Nanobody design against a DUF503 domain-containing protein

Our target is a DUF503 domain-containing protein from Candidatus Hakubella thermalkaliphila: MVAVVADVEILLPYSKSLKDKRMIIKSLIDRIGNKGCASISEVDYKDVLQRSRLGIACVSPDSSSANQSIQRIKNKILSKDDVVLLKFEVNFFSL

Our starting binder is a 124-residue nanobody: QVQLVESGGGLVQAGGSLKVSCAASGRTFSSYNMAWFRQAPGKEREFVSGIFRNGLTVYADSVKGRFTISRDNTKNTVSLQMDSLKPEDTAVYYCAAWNRRRADLTSQDPYDYWGQGTQVTVSS

Backbone model:
Amino acid sequence: MVAVVADVEILLPYSKSLKDKRMIIKSLIDRIGNKGCASISEVDYKDVLQRSRLGIACVSPDSSSANQSIQRIKNKILSKDDVVLLKFEVNFFSL
Amino acid sequence: QVQLVESGGGLVQAGGSLKVSCAASGRTFSSYNMAWFRQAPGKEREFVSGIFRNGLTVYADSVKGRFTISRDNTKNTVSLQMDSLKPEDTAVYYCAAWNRRRADLTSQDPYDYWGQGTQVTVSS
């Protein structure tokens, strides 16, 4: 059993209000969590208009499945308009 | 088409400071976001800092608090002031430009234009 944790930083260079930012963050959280295999939350910069830090975790049967899951999540973030990925650091934990 | 030329690299002792600059020529500089990358011998090119056309700045964790990025749209330059330099900051420093609305700054793919690089060497 393998857990994977991602520390993610994104920029929202075109966000005009905290309301706009929160809508973008909610959309990402909903898109990433739609299969129920990942936990995601905003872990820093909650009150910062153009920046967010997201913590992502999921559990998989093996390292190959864990890597596929986290790569799929990265691609979902990269497909979102007006989002700029700054950091995507991944750690794997065998349990 | 944009051409980018870095300058200001050199040798500096640990704890010292150095400023590198990137001069842009060609089409409208003010419509581009700018970034600095660096590449140490035997390592992959890594993101250092970025400045968006609207003035938003971003830094890699390894340089945060020590480096300051700035731009001057009048002179068509972007600069990186590097303070409290460490031997691990030794690298060729590259400037890069892009104008896409979404990007992965950890990848080299979003950048349309690259400079030739300037060597920064930090001696212990």

We number each chain sequentially, without an antibody scheme. The site includes a target strand carrying Val84, Leu85 and Leu86, and the acidic loop before it, with Asp81 and Asp82. The nanobody's CDR3 runs along this stretch, while CDR2 meets the target's Leu11, Pro13 and Gln50.

Every structure and binding effect here is computed, and none has been tested experimentally. Each step changes the parent sequence, meaning the best design so far.

Step 1. L56F in the binder likely gives better binding than the parent sequence. In CDR2, Leu56 rests on the target's Pro13 and Gln50. Phenylalanine keeps both and reaches Leu11, plausibly covering more nonpolar surface. CDR3 also gains contacts, including a backbone hydrogen bond from Ala103 to the target's Val83. We carry this change forward.

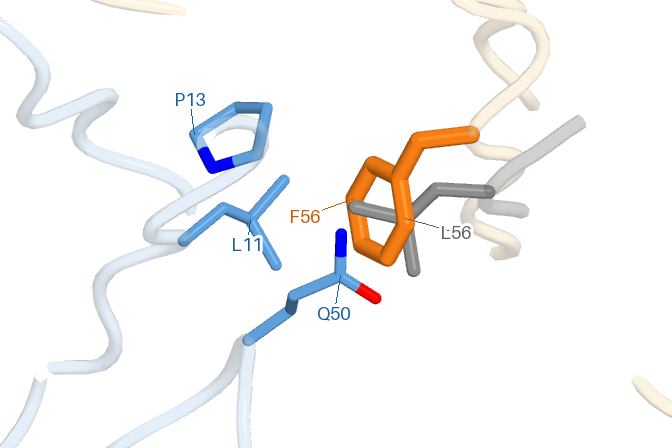
L56F beside the target's Leu11, Pro13 and Gln50, with the old side chain gray, the new one orange and target residues blue. In every panel, a dashed line is a polar contact in that particular model; the discussion ignores those that don't recur across predictions.

Step 2. Against the parent sequence, the R101G variant is predicted to lose heavily on affinity. Arg101, in CDR3, lies against the target's Tyr14 and forms a salt bridge with Asp82. Glycine has no side chain for either job, and binder Ala103 loses its hold on Val83 and Val84. We keep arginine.

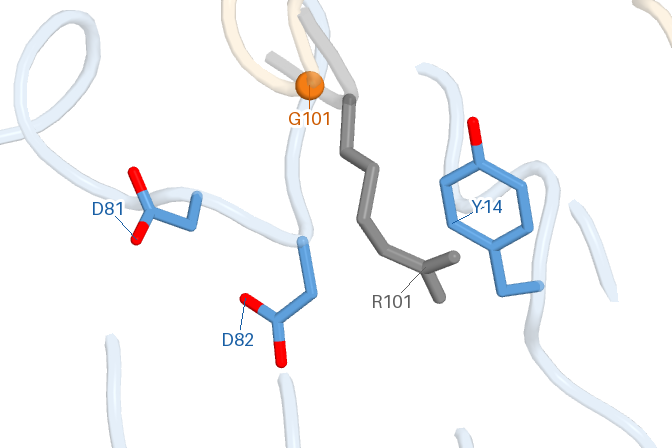
R101G with the target's Tyr14, Asp81 and Asp82.

Step 3. Judged against the parent sequence, N99P confers greatly diminished binding in the model. Neither residue at this CDR3 position makes lasting contact with the target. Yet Arg101 loses its salt bridge to Asp82, and Ala103 its contacts with Val83 and Val84. Proline's restricted backbone may reshape the loop. Asparagine stays.

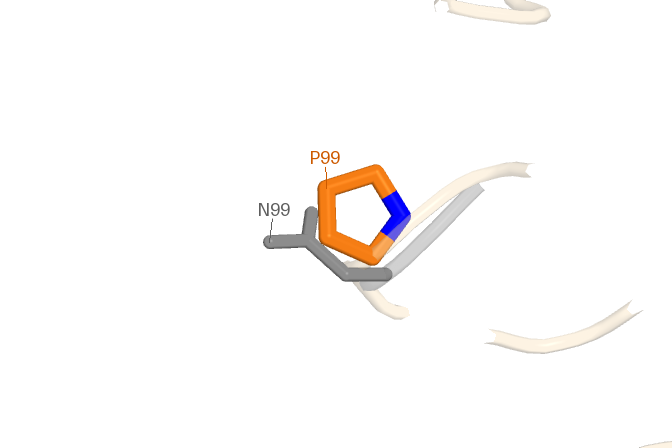
N99P, with no target residue close enough to draw.

Step 4. F52M likely leaves the binder on par with the parent sequence. Phe52, in CDR2, touches the target's Leu11, Pro13 and Val84, whereas methionine retains only Pro13. The contacts don't explain why that costs so little. With no gain, we retain phenylalanine.

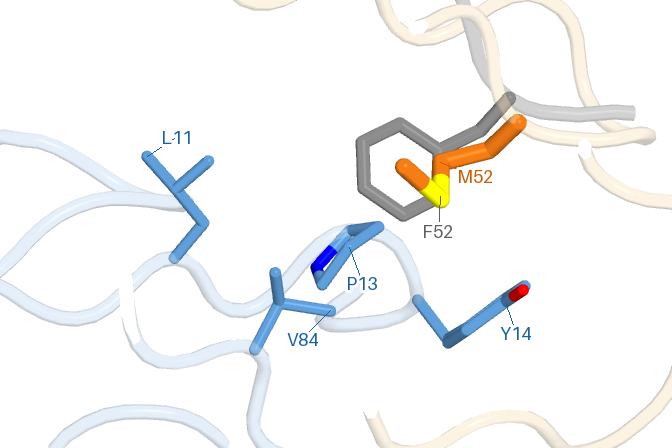
F52M with the target's Leu11, Pro13, Tyr14 and Val84.

Step 5. Against the parent sequence, the Q108G variant wins on predicted affinity. This CDR3 position has no persistent target contact before or after, so contacts offer no explanation. Glycine might let the loop bend more comfortably, but that is conjecture. The parent sequence now carries L56F and Q108G.

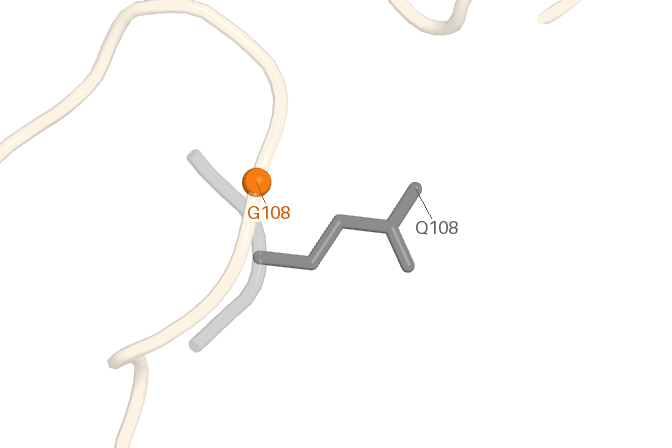
Q108G, with no target residue near enough to show.

Step 6. Judged against the parent sequence, D104E is expected to weaken binding sharply. CDR3's Asp104 currently leans on the target's Leu78. The longer glutamate instead pairs with Lys74 and touches Leu85. Meanwhile, Ala103 lets go of Val83 and Val84, and Thr106 of Leu85. The salt bridge seems to come at the expense of the loop's fit, and we keep aspartate.

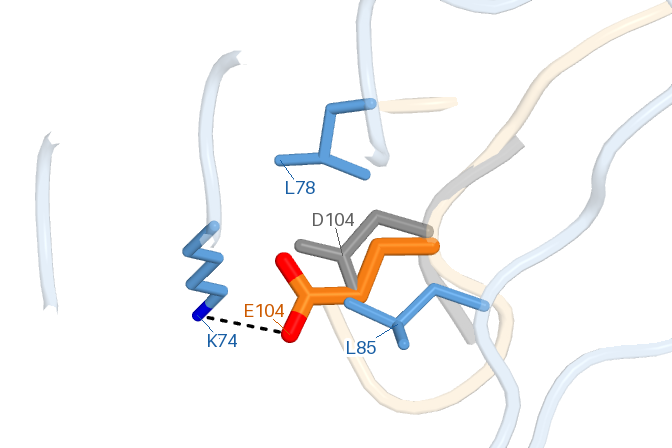
D104E with the target's Lys74, Leu78 and Leu85.

Step 7. R101L likely makes a much poorer binder than the parent sequence. Leucine preserves the contact with the target's Tyr14 but cannot pair with Asp82, and Ala103's hydrogen bond to Val83 disappears. Neighboring binder residues gain contacts, including a salt bridge from Asp104 to Lys74, which apparently cannot compensate. Arginine remains.

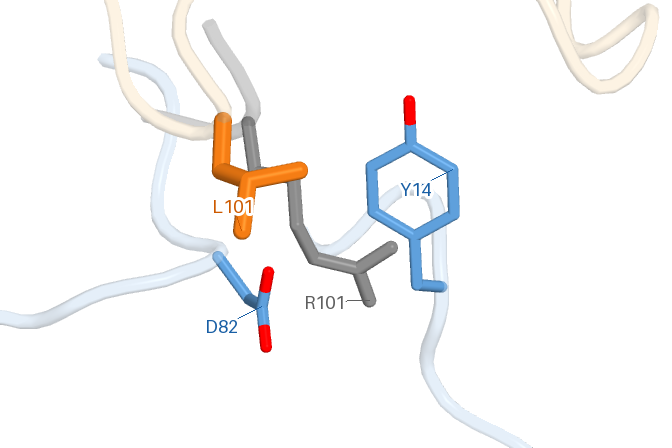
R101L beside the target's Tyr14 and Asp82.

Step 8. Against the parent sequence, the T106K variant loses on computed affinity. Thr106, in CDR3, sits against the target's Leu85 and Lys87. Lysine touches Leu86 instead, perhaps because its length and positive charge suit a place beside Lys87 poorly. Asp104 pairs with Lys74, but framework Phe47 leaves Leu86, and Ala103 leaves Val83 and Val84. We keep threonine.

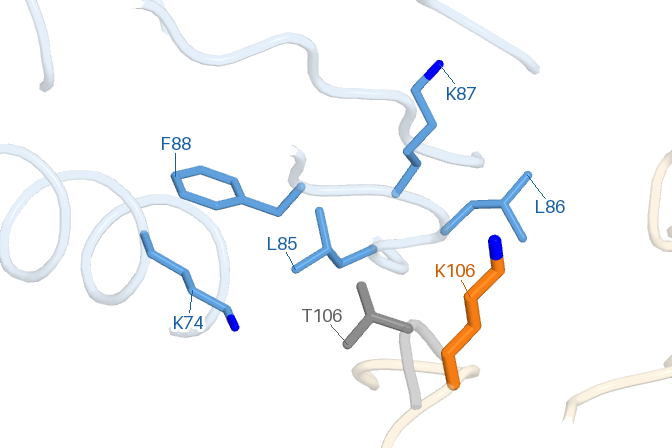
T106K with the target's Lys74 and the stretch from Leu85 to Phe88.

Step 9. Judged against the parent sequence, F56S confers far weaker predicted binding. Where the ring covers the target's Leu11, Pro13 and Gln50, small, polar serine only grazes Gln50. Binder Asn54 also loses its hydrogen bond to the Pro13 backbone. New hydrogen bonds to the target's Arg51 and Tyr45 seem a poor substitute, so phenylalanine stays.

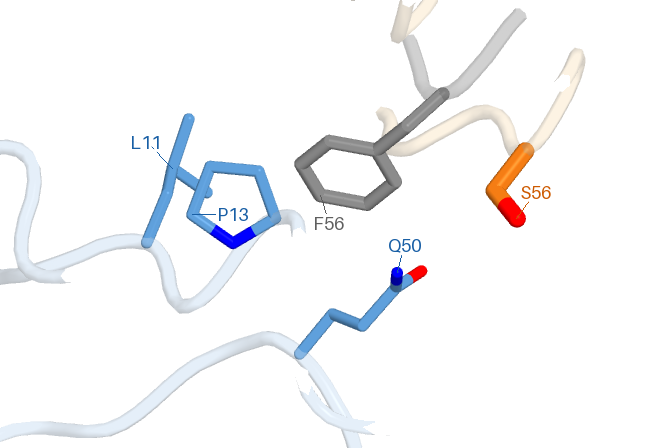
F56S beside the target's Leu11, Pro13 and Gln50.

Step 10. With Y59E, the binder is likely a match for the parent sequence. You might expect an acid in CDR2 to attract the target's Arg51, but glutamate, like tyrosine, only brushes it, and no salt bridge forms. We leave tyrosine in place.

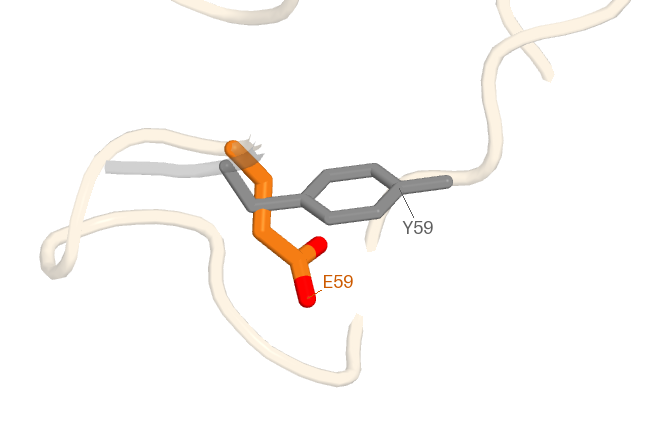
Y59E, with no target residue within drawing range.

Step 11. Against the parent sequence, the R102P variant is predicted to lose by a wide margin. Arg102, in CDR3, forms a hydrogen bond to the backbone of the target's Ser79 and a salt bridge with Asp81. Proline gives up both and just skims Val83 and Val84. The Arg101 salt bridge and Ala103's bond to Val83 go too, so lost charge and altered loop shape may both contribute. We keep arginine.

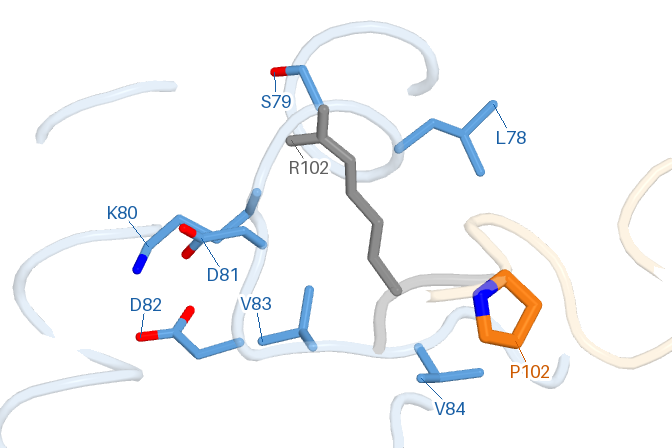
R102P with the target's Leu78 through Val84, including Ser79 and Asp81.

Step 12. Judged against the parent sequence, T106S confers diminished binding in the model. Serine still touches the target's Leu85 and Lys87 and adds a backbone hydrogen bond with Leu85, while Asp104 pairs with Lys74. These contacts don't account for the decline. Threonine's branched side chain may fit more snugly or steady the backbone, and we retain it.

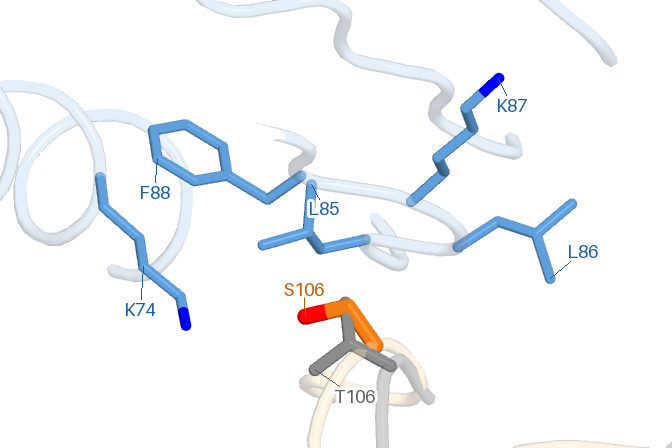
T106S with the target's Lys74, Leu85, Leu86, Lys87 and Phe88.

Step 13. R101Y is likely a far poorer binder than the parent sequence. Tyrosine touches both Tyr14 and Asp82 on the target, but forms no salt bridge, although Asp104 gains one with Lys74. Glycine, leucine and tyrosine all lack arginine's positive charge, which suggests that filling the space is insufficient. Arginine stays.

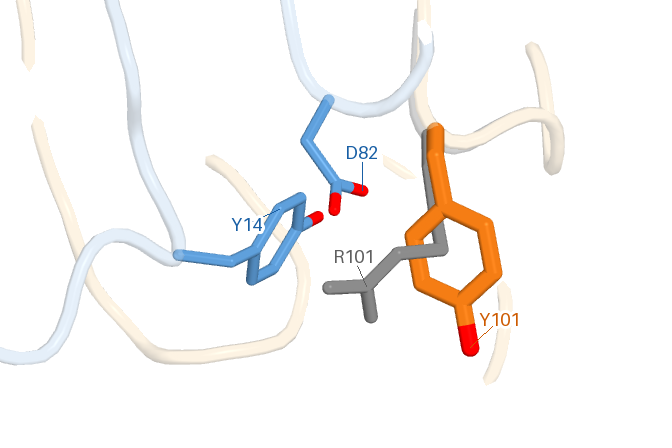
R101Y beside the target's Tyr14 and Asp82.

Step 14. Against the parent sequence, the F56I variant loses substantially on predicted affinity. Isoleucine keeps only the target's Gln50, missing Leu11 and Pro13, and binder Phe47 comes away from Leu86. Being nonpolar is apparently not enough without the ring's reach. We keep phenylalanine.

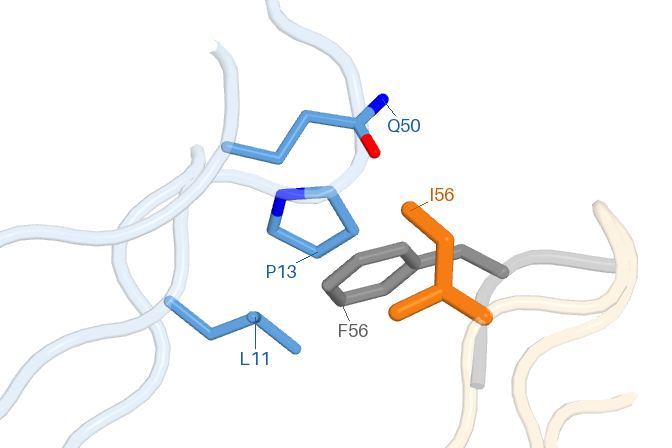
F56I beside the target's Leu11, Pro13 and Gln50.

Step 15. Judged against the parent sequence, F56L is expected to bind much more weakly. This restores the original leucine, now with Gly108 present. It touches the target's Pro13 and Gln50 but misses Leu11, and Phe47 again loses Leu86. Of the residues tried here, only phenylalanine reaches Leu11, which plausibly explains its advantage. It stays.

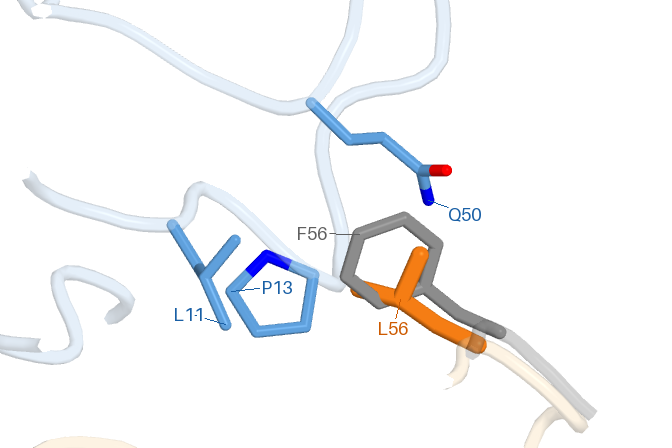
F56L beside the target's Leu11, Pro13 and Gln50.

Step 16. Y59D likely binds about as well as the parent sequence. Tyrosine's faint contact with the target's Arg51 gives way to no lasting contact at all. As with glutamate, the side chain seems too peripheral to matter much, and we keep tyrosine.

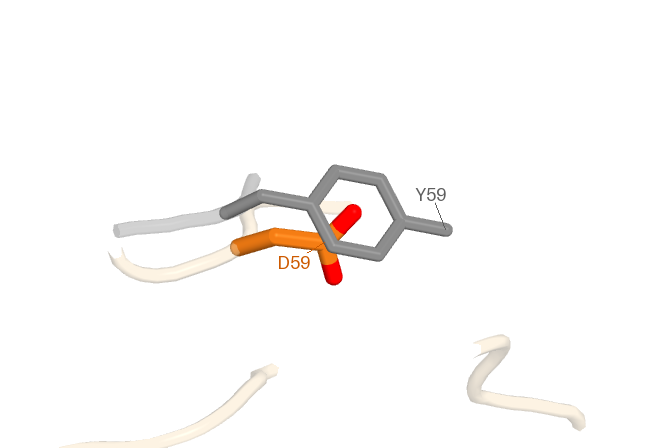
Y59D, with no target residue close enough to appear.

Our best design carries L56F and Q108G. It is predicted to bind far better than the starting nanobody, with moderate confidence in the modeled interface.

Here is its sequence: QVQLVESGGGLVQAGGSLKVSCAASGRTFSSYNMAWFRQAPGKEREFVSGIFRNGFTVYADSVKGRFTISRDNTKNTVSLQMDSLKPEDTAVYYCAAWNRRRADLTSGDPYDYWGQGTQVTVSS

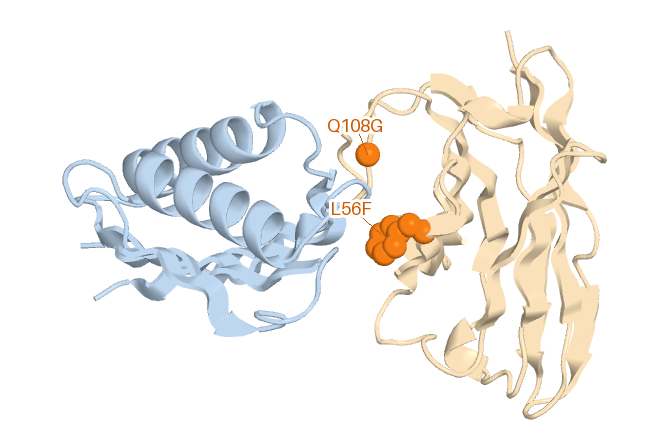
The final complex, with the target pale blue, the binder pale orange and the changes L56F and Q108G marked by orange spheres.

So what does this target want? In CDR2, the predictions favor phenylalanine at binder position 56, spanning the target's Leu11, Pro13 and Gln50. Position 52 accepts phenylalanine or methionine, and 59 tolerates acids without benefit. In CDR3, they favor arginines at 101 and 102, facing the target's Asp82 and Asp81. They also favor Ala103 and Leu105 bonding backbone to backbone along the target's Val83 to Leu85 stretch, supported by aspartate at 104, threonine at 106 and, away from the contact surface, glycine at 108.

The predictions argue against smaller side chains at 56, uncharged ones at 101 and proline at 99 or 102. They also discourage chasing a salt bridge to the target's Lys74, since every variant that gains one is predicted to bind worse. What they favor is a CDR3 that stays seated along the target's strand, with its arginines paired to the acidic loop.